# Nanobody design against uroporphyrin-III C-methyltransferase

The target is uroporphyrin-III C-methyltransferase from Methanobacteriaceae.

Target sequence: MIRIKKAYQSPAQKDGYRIMVDRVWPRGVSKQRLKMDAWLKDVAPSHDLRRWLTQNSQKWEEFKIKYKEELKDKTEFLNQILELEREKETVTLVYTSGNTEHNSAIVLKEVLDELKS

Starting nanobody, numbered sequentially along the chain: QVQLVESGGGLVQAGGSLRLSCAVSGRTFRIQVVGWFRQAPGKEREFVAGIRWKTGSSYVADSAKGRFTISRDNAKNSVYLQMDSLKPEDTALYYCAATNAILSNPVLEEQLIDYWGQGTQVTVSS

Structure prediction before any mutation:
């Protein structure tokens, strides 16, 4: 099972293995409070794509297409997440964005779920 | 418990070389990355180099690229920092550090570190 959770929400046992999937460490959160087991910075959107989204915040569907295109070159890290899910049964993708509906972790989960089917 | 013990620091002339060693002992099976940080007087501690414990893939920070090399010896459970073409700006307390976190590359950040060594002094005179 692949879950998504905001870095600022309290960790729970049901989160299973916690994977940080953003490039930026969450402000004011210690390692002990974050309880991450992995930090896969390179699976996150590129700096250029993050900058593009900042300038094009209304273009969520375009962002999804662009990020899915980037993920085609990140198969190693996608497979690493899927292997952790098989081993741990539950992984949680931890993200730092304030937007709970339009963030990169949603797209990442969508791609991972497609690879499992 | 994991312990990290540095050695090999000292005084060296500019342009010289030193080899730092980090002996890794204890329950090492969870260790993912071992590396080096340094802290010059009055400055923040900064990342120098890291190496994946099991595979040996490595990364050297830009400030040391081309001059420093990180390596490991699995038989001795040790990590080495070879420092060549030393400059006075390399003067610092050098710390071995390790993390159990799985990382996409062997670049360490302080908030990730599970184990710290005590540090070994490197002084580069002009």
């Amino acid at each position: 099972m692949i879950r998504i959770k905001k870095a600022y929400q309290s960790p729970a046992q049901k989160d299973g293995y916690r994977i940080m999937v953003d490039r930026v460490w969450p402000r004011g959160v210690s390692k002990q409070r974050l309880k991450m087991d992995a930090w896969l910075k390179d699976v996150a959107p590129s700096h250029d794509l993050r900058r593009w989204l900042t300038q094009n915040s209304q273009k969520w569907e375009e962002f999804k297409i662009k990020y899915k295109e980037e993920l085609k070159d990140k198969t190693e890290f996608l497979n690493q997440i899927l292997e952790l899910e098989r081993e741990k049964e539950t992984v949680t993708l931890v993200y730092t964005s304030g937007n709970t509906e339009h963030n990169s972790a949603i797209v990442l989960k969508e791609v991972l779920d497609e690879l499992k089917s | 418990q994991v312990q990290l013990v540095e050695s090999g620091g000292g005084l060296v002339q500019a342009g010289g070389s030193l080899r730092l060693s980090c002996a890794v002992s204890g329950r090492t099976f969870r260790i993912q990355v071992v590396g080096w940080f340094r802290q010059a007087p009055g400055k923040e501690r900064e990342f120098v180099a890291g190496i994946r414990w099991k595979t040996g893939s490595s990364y050297v920070a830009d400030s040391a690229k081309g001059r420093f090399t990180i390596s490991r010896d699995n038989a001795k459970n040790s990590v080495y920092l070879q420092m060549d073409s030393l400059k006075p700006e390399d003067t610092a307390l050098y710390y071995c550090a390790a993390t159990n976190a799985i990382l996409s590359n062997p670049v360490l950040e302080e908030q990730l570190i599970d184990y710290w060594g005590q540090g070994t002094q490197v002084t580069v005179s002009s």

All structures and binding changes here are computed predictions, not measurements.

1. The first variant makes I102H, S104Y and E109I in the nanobody's CDR3. Ile102 rests against target Tyr17 and Ala38 and pairs its backbone with Asp37 and Trp39. Ser104 sits against target Leu40, Asp42 and Phe77 and hydrogen-bonds to Trp39, Lys41 and Asp42, while Glu109 touches target Trp39 and forms a salt bridge with Lys41. Once these mutations are made, the binder is predicted to grip the target far more loosely than its parent, the starting design. No reliable bound structure emerges. Tyrosine may be too large for the serine's place, though its effect is not isolated.

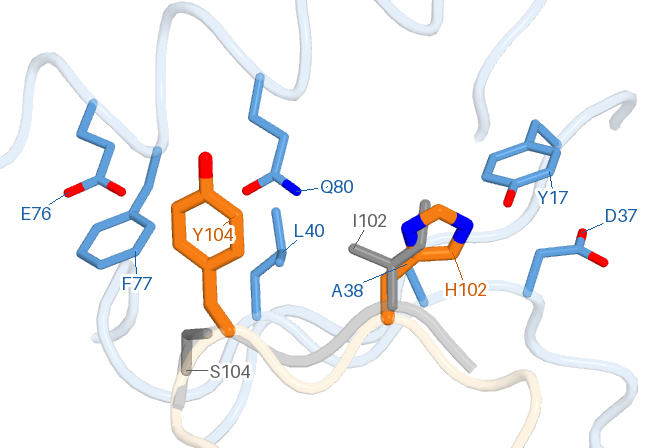
S104Y and I102H, overlaid on the parent's pose near target Tyr17, Ala38, Leu40 and Phe77, with old side chains gray, new ones orange and target residues blue. Each close-up shows one of several predicted models, with close polar atoms joined by dashes; the discussion ignores those that don't recur across predictions.

2. L103M, S104T and Q111M alter the hydrogen-bonding Ser104 along with Leu103, which grazes target Trp39 and Leu40, and Gln111, which lies against target Trp25. Carrying them, the binder is greatly impaired in predicted binding relative to the parent. Its placement is too uncertain to assign contacts. Threonine keeps a hydroxyl but adds a methyl group, which could crowd a close-fitting site; the methionines could also be responsible.

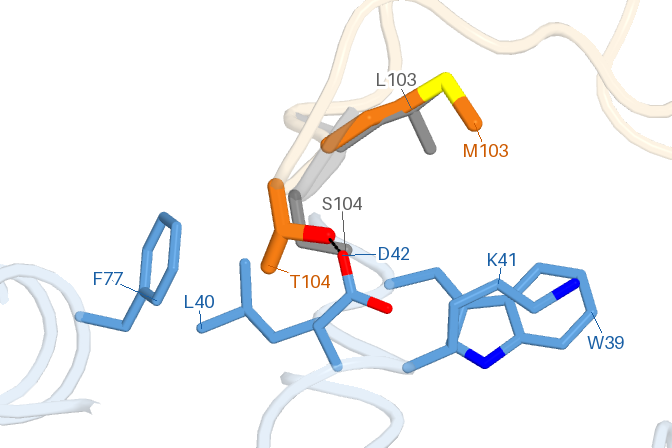
S104T and L103M with target Trp39, Leu40, Asp42 and Phe77.

3. I102L, E109L and L112Q reshape the side chain beside target Tyr17, remove the charge that pairs with target Lys41, and replace a leucine nestled against target Trp25, Met36 and Trp39. In the model, this variant looks like a much worse binder than the parent. It has no dependable pose. A polar amide is plausibly a poor substitute for leucine among those hydrophobic side chains, and losing the salt bridge may add to the cost.

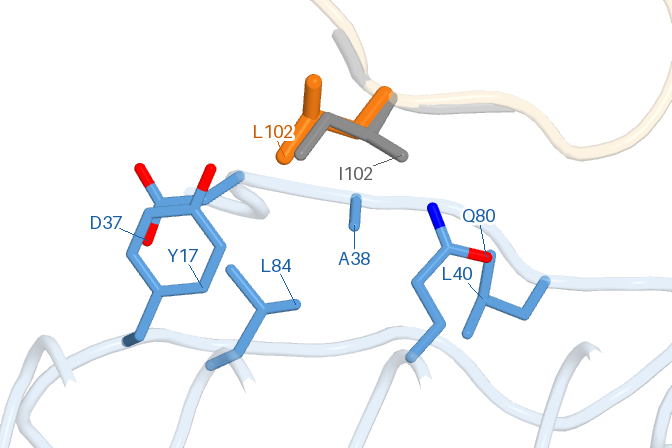
I102L, overlaid on the parent's pose near target Tyr17, Ala38 and Gln80.

4. L103Y, Q111N and L112E change the light contact of Leu103 with target Trp39 and Leu40, along with two residues that lean on target Trp25. Computed affinity for the target is far lower than the parent's. The new contacts cannot be established, but Glu112 is a reasonable suspect, since burying a carboxylate against tryptophans means stripping away its water without offering an opposite charge.

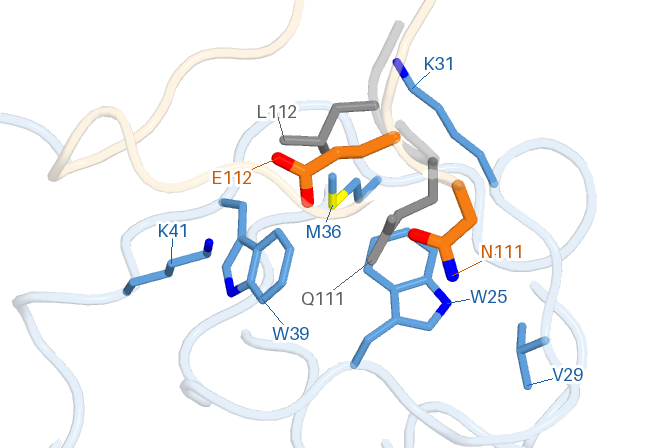
L112E and Q111N with target Trp25, Met36 and Trp39.

5. N105T replaces an asparagine that hydrogen-bonds to target Asp42. The substitution is predicted to be roughly neutral with respect to affinity, and the starting design remains the parent. Thr105 makes only glancing contact with that aspartate. The lost hydrogen bond therefore seems to be worth little, as is common when water can satisfy the same groups.

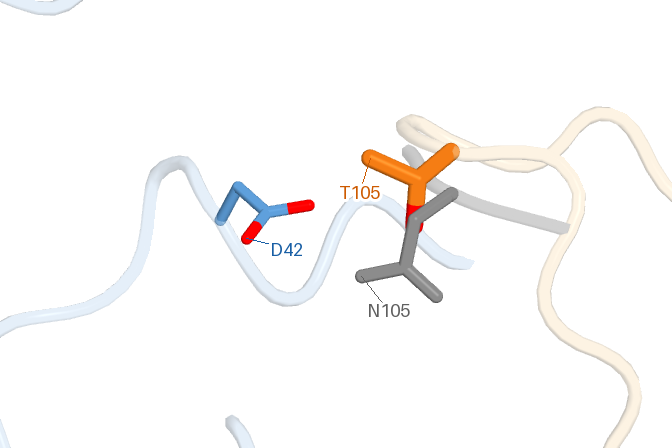
N105T beside target Asp42.

6. A101V and L103F enlarge residues at the margin of contact, Ala101 near target Asp37 and Leu103 near target Trp39 and Leu40, while E109I removes the partner of target Lys41. With these in place, the binder is expected to hold the target much more weakly than the parent does. The model cannot place it with confidence. Added hydrophobic bulk apparently does not help by default, although crowding cannot be separated here from loss of the salt bridge.

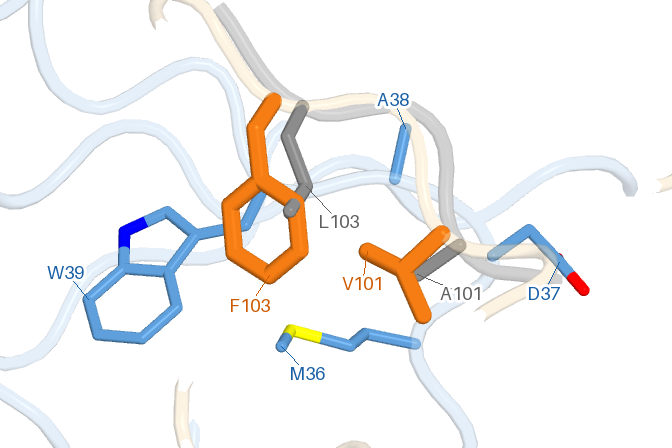
A101V and L103F with target Met36, Asp37, Ala38 and Trp39.

7. I102H alone replaces the isoleucine that touches target Tyr17 and Ala38 and makes backbone hydrogen bonds with Asp37 and Trp39. Carrying it, the binder is improved in predicted binding, and this variant becomes the parent. His102 keeps the backbone pairing and the contact with target Ala38, leaves Tyr17, and gains a hydrogen bond to Gln80. Reaching this helix residue of the target probably accounts for the gain. The result also points to S104Y, E109I or both as the trouble in variant 1.

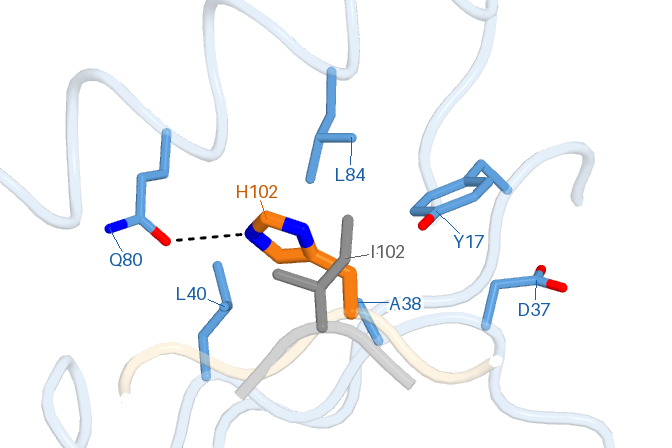
I102H with target Tyr17, Asp37, Ala38 and Gln80.

8. E109L exchanges the glutamate that lies against target Trp39 and pairs with Lys41 for an uncharged, hydrophobic residue. The variant looks, by prediction, like a far worse binder than the new parent. No trustworthy complex is obtained. Leucine cannot form a salt bridge, which suggests that the loop, as it sits in this parent, relies on that charge pair.

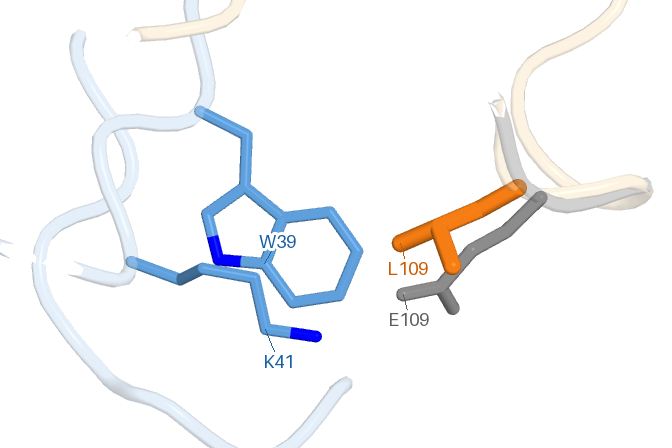
E109L, overlaid on the parent's pose beside target Trp39 and Lys41.

9. L112D puts a short acidic side chain in place of the leucine that contacts target Trp25, Met36 and Trp39. Predicted affinity is far lower than the parent's. The binding geometry is uncertain, but the likely cause is lost hydrophobic packing together with the cost of burying a charge. This single mutation agrees with variants 3 and 4, which also make position 112 polar.

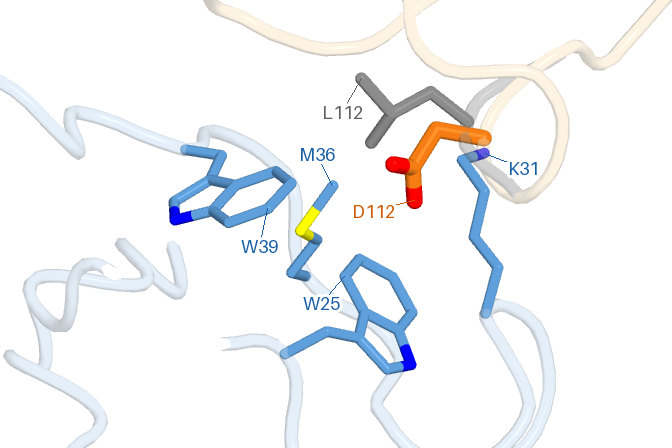
L112D, overlaid on the parent's pose near target Trp25, Met36 and Trp39.

10. Q111E turns the amide resting on target Trp25 into a carboxylate of nearly the same shape. The substitution reduces modelled affinity, and the parent is kept. Glu111 still lies against that tryptophan, so the contacts do not explain the loss. Possibly the charge is partly shielded from water and, in this arrangement of the loop, gains no polar partner in return.

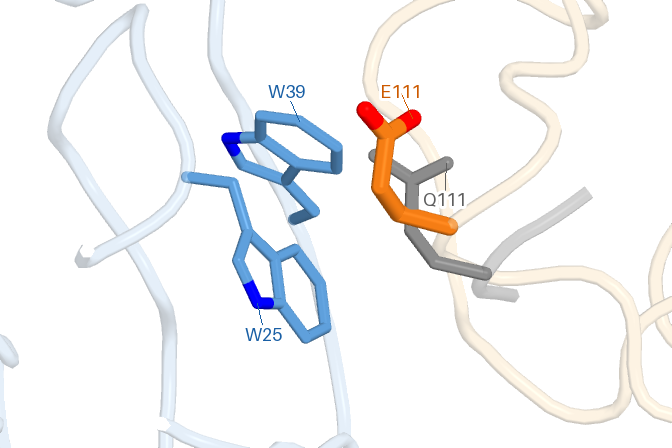
Q111E with target Trp25 and Trp39.

11. H102L, N105D and Q111E change the residues that hydrogen-bond to target Gln80, hydrogen-bond to Asp42 and touch Trp25, respectively. Once they are made, the binder is predicted to grip far more loosely than the parent. There is no credible pose to inspect. Q111E is already unfavorable alone in this parent, and the larger loss suggests that the other mutations, or the combination, cost something further.

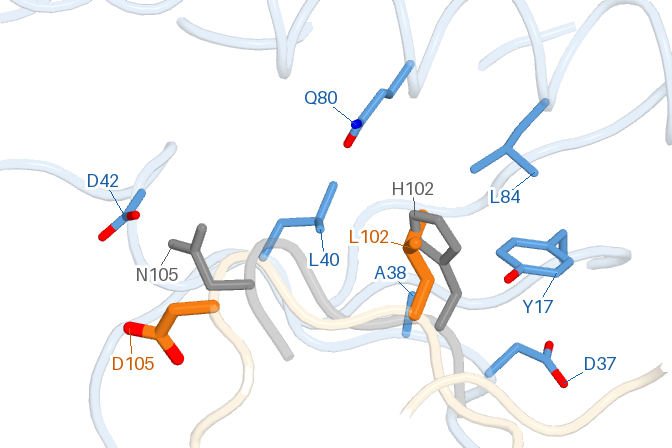
H102L and N105D with target Ala38, Asp42 and Gln80.

12. R52N, N100D and Q111E involve Arg52 in CDR2, which has no lasting contact with the target, Asn100, which brushes target Asp37, and Gln111 on target Trp25. Carrying all three, the binder is severely impaired in computed binding relative to the parent. Its position on the target is unresolved. Each mutation makes the nanobody more negative, which may matter near target Asp37 and Asp42, but an indirect effect on loop shape is also possible.

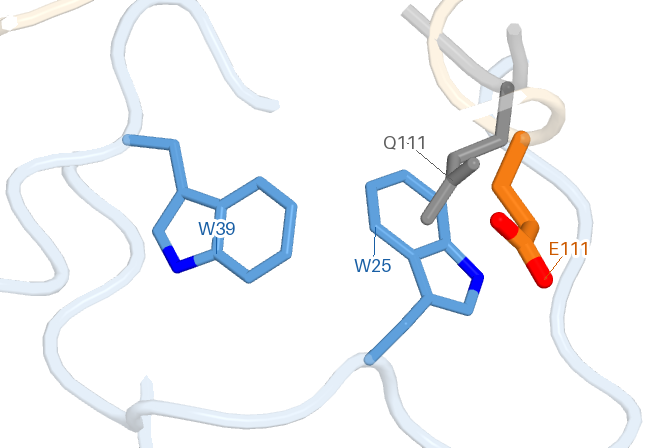
The Q111E site of this variant, with target Trp25 and Trp39.

13. S104L replaces the serine that pairs its backbone with target Trp39, fits against Leu40, Asp42 and Phe77, and hydrogen-bonds to Asp42. In the model, the variant looks like a much worse binder than the parent. It yields no reliable complex. Although hydrophobic neighbors might seem to invite leucine, it is bulkier and lacks the hydroxyl. Taken with the tyrosine and threonine variants, this suggests a site suited to a very small hydrogen-bonding residue.

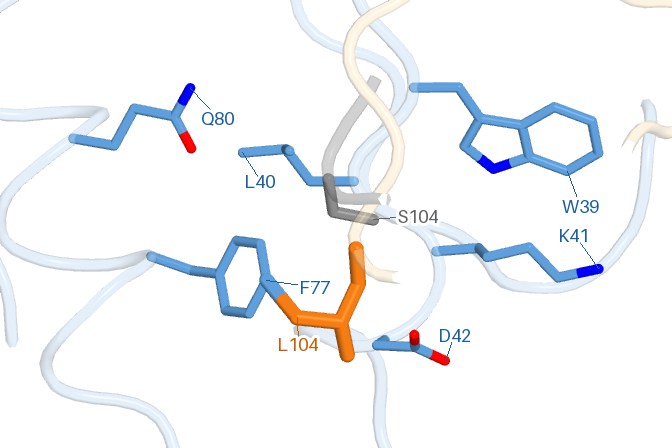
S104L with target Trp39, Leu40, Asp42 and Phe77.

14. H102L, E109L and Q111E replace the histidine bonded to target Gln80, the glutamate paired with target Lys41 and the glutamine on target Trp25. Expected affinity is far lower than the parent's. Contacts cannot be read with confidence. E109L and Q111E are each unfavorable in this parent, and combining them with Leu102 evidently does not compensate.

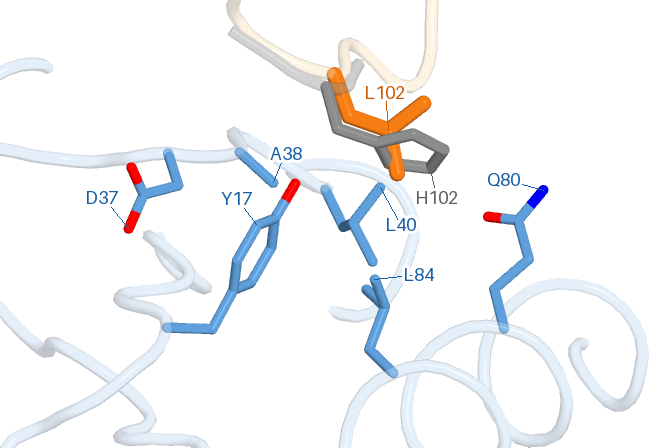
H102L with target Tyr17, Ala38 and Gln80.

15. N100D, N105D and Q111E convert three amides to acids, where the parent lightly touches target Asp37, hydrogen-bonds to Asp42 and rests on Trp25. Together the substitutions sharply reduce predicted affinity. No convincing bound arrangement is found. Repulsion from the target's aspartates is conceivable, but Q111E is also present, so neither new aspartate can be judged harmful in itself.

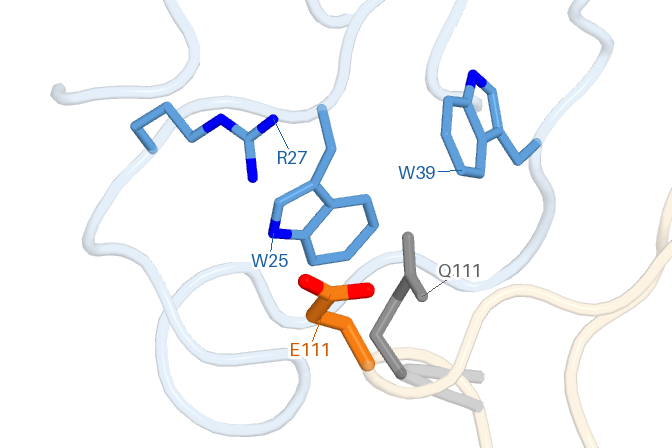
Q111E with target Trp25, Arg27 and Trp39.

16. H102L, Q111E and L112Q alter the hydrogen-bond partner of target Gln80 and two residues on target Trp25, of which Leu112 also reaches target Met36 and Trp39. With these made, the binder is expected to hold the target far less tightly than the parent does. Its pose is again uncertain. The loss fits the other polar replacements of Leu112, probably compounded by Q111E.

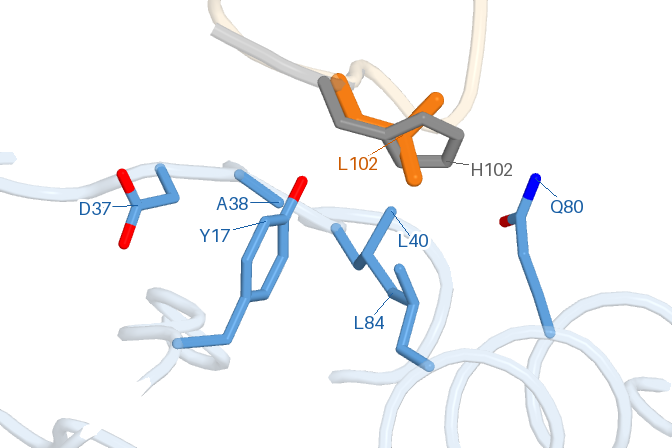
The H102L site of this variant, with target Ala38, Leu40 and Gln80.

17. N100D, H102L and N105D replace the asparagine grazing target Asp37, the histidine bonded to target Gln80 and the asparagine bonded to target Asp42. Carrying them, the binder is improved in predicted binding, and the variant becomes the parent. Leu102 keeps the backbone bonds to target Asp37 and Trp39 and packs against Ala38 and Gln80. Asp100 still only grazes target Asp37, and Asp105 sits near the like charge of target Asp42, so the local contacts hardly explain the gain.

The interface also changes elsewhere. Binder Ala101 and Leu112 now touch target Lys31, and binder Gln111 pairs its backbone with that lysine. Meanwhile Glu109 loses its salt bridge to target Lys41, and Leu112 leaves target Met36. The benefit may come from this resettling of the loop, which cannot be credited to any one mutation. Variants 11 and 15 each share two of these mutations but carry Q111E in place of the third.

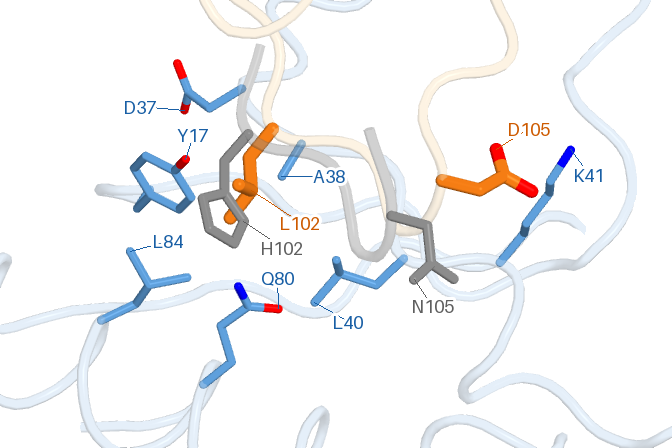
H102L and N105D with target Asp37, Ala38, Lys41 and Gln80.

18. R30S, E109L and Q111E come next. Arg30, in CDR1, makes no consistent target contact, and Glu109 now simply rests on target Trp39. Gln111 touches target Trp25 and Val29 and pairs its backbone with Lys31. By prediction, the variant looks like a better binder than the parent, and all three mutations are kept. Leu109 lies against both target Trp25 and Trp39. Glu111 spreads across target Trp25, Gly28, Val29 and Ser30, retains the backbone bond to Lys31 and adds a hydrogen bond to the backbone of Gly28. The nanobody's own Ser30 has no steady contact, and its Leu112 no longer touches target Lys31.

E109L and Q111E are each unfavorable in the previous parent. A likely difference is that position 109 now has no salt bridge to lose, while position 111 already lies along the target loop, where it can find a polar partner. The separate contributions, including that of R30S, are unknown.

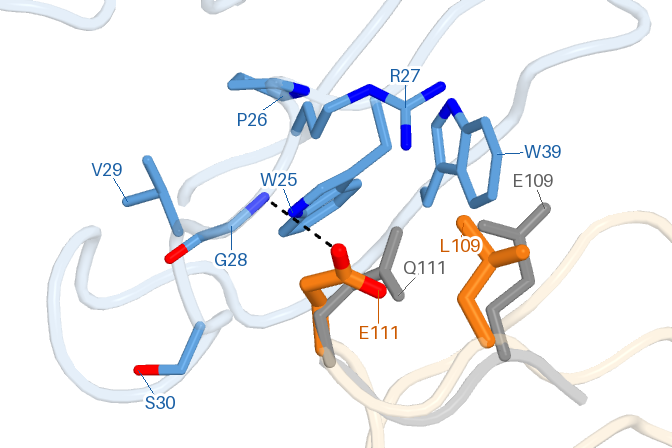
Q111E and E109L with target Trp25, Gly28, Val29, Ser30 and Trp39.

Variant 18 is the best design overall, with a confidently modelled interface and far better predicted binding than the start. Relative to the starting nanobody it carries R30S, N100D, I102L, N105D, E109L and Q111E.

Final sequence: QVQLVESGGGLVQAGGSLRLSCAVSGRTFSIQVVGWFRQAPGKEREFVAGIRWKTGSSYVADSAKGRFTISRDNAKNSVYLQMDSLKPEDTALYYCAATDALLSDPVLLEELIDYWGQGTQVTVSS

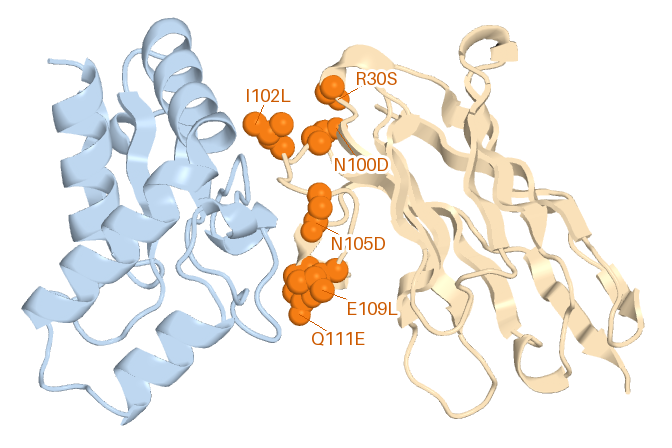
The whole final complex, with the target pale blue, the binder pale orange and side chains that differ from the start as orange spheres.

The predictions favor a binder whose CDR3 pairs backbone to backbone with target Asp37 and Trp39, through positions 102 and 104, and covers target Trp25 and Trp39 with hydrophobic side chains. Position 102 does well with a residue that reaches target Gln80: histidine by hydrogen bonding or, alongside Asp100 and Asp105, leucine by packing. Position 104 favors serine, which is small and bonds to target Asp42. Position 112 favors leucine against the two tryptophans, with binder Leu103 also resting on target Trp39.

Around this core, the final design engages target Lys31 through packing from Ala101, a backbone bond from Glu111 and a salt bridge from Asp114. Binder Ile113 and Asp114 hydrogen-bond to target Gln32, and binder Asp105 pairs with target Lys41 despite lying close to target Asp42.

The predictions argue against larger residues at 104 and polar or charged ones at 112. They also argue against judging positions 109 and 111 apart from the rest of the loop. Glu109 and Gln111 are preferred while Glu109 pairs with target Lys41, and Leu109 with Glu111 is favored only once that pair is gone and the loop has more contact with target Lys31.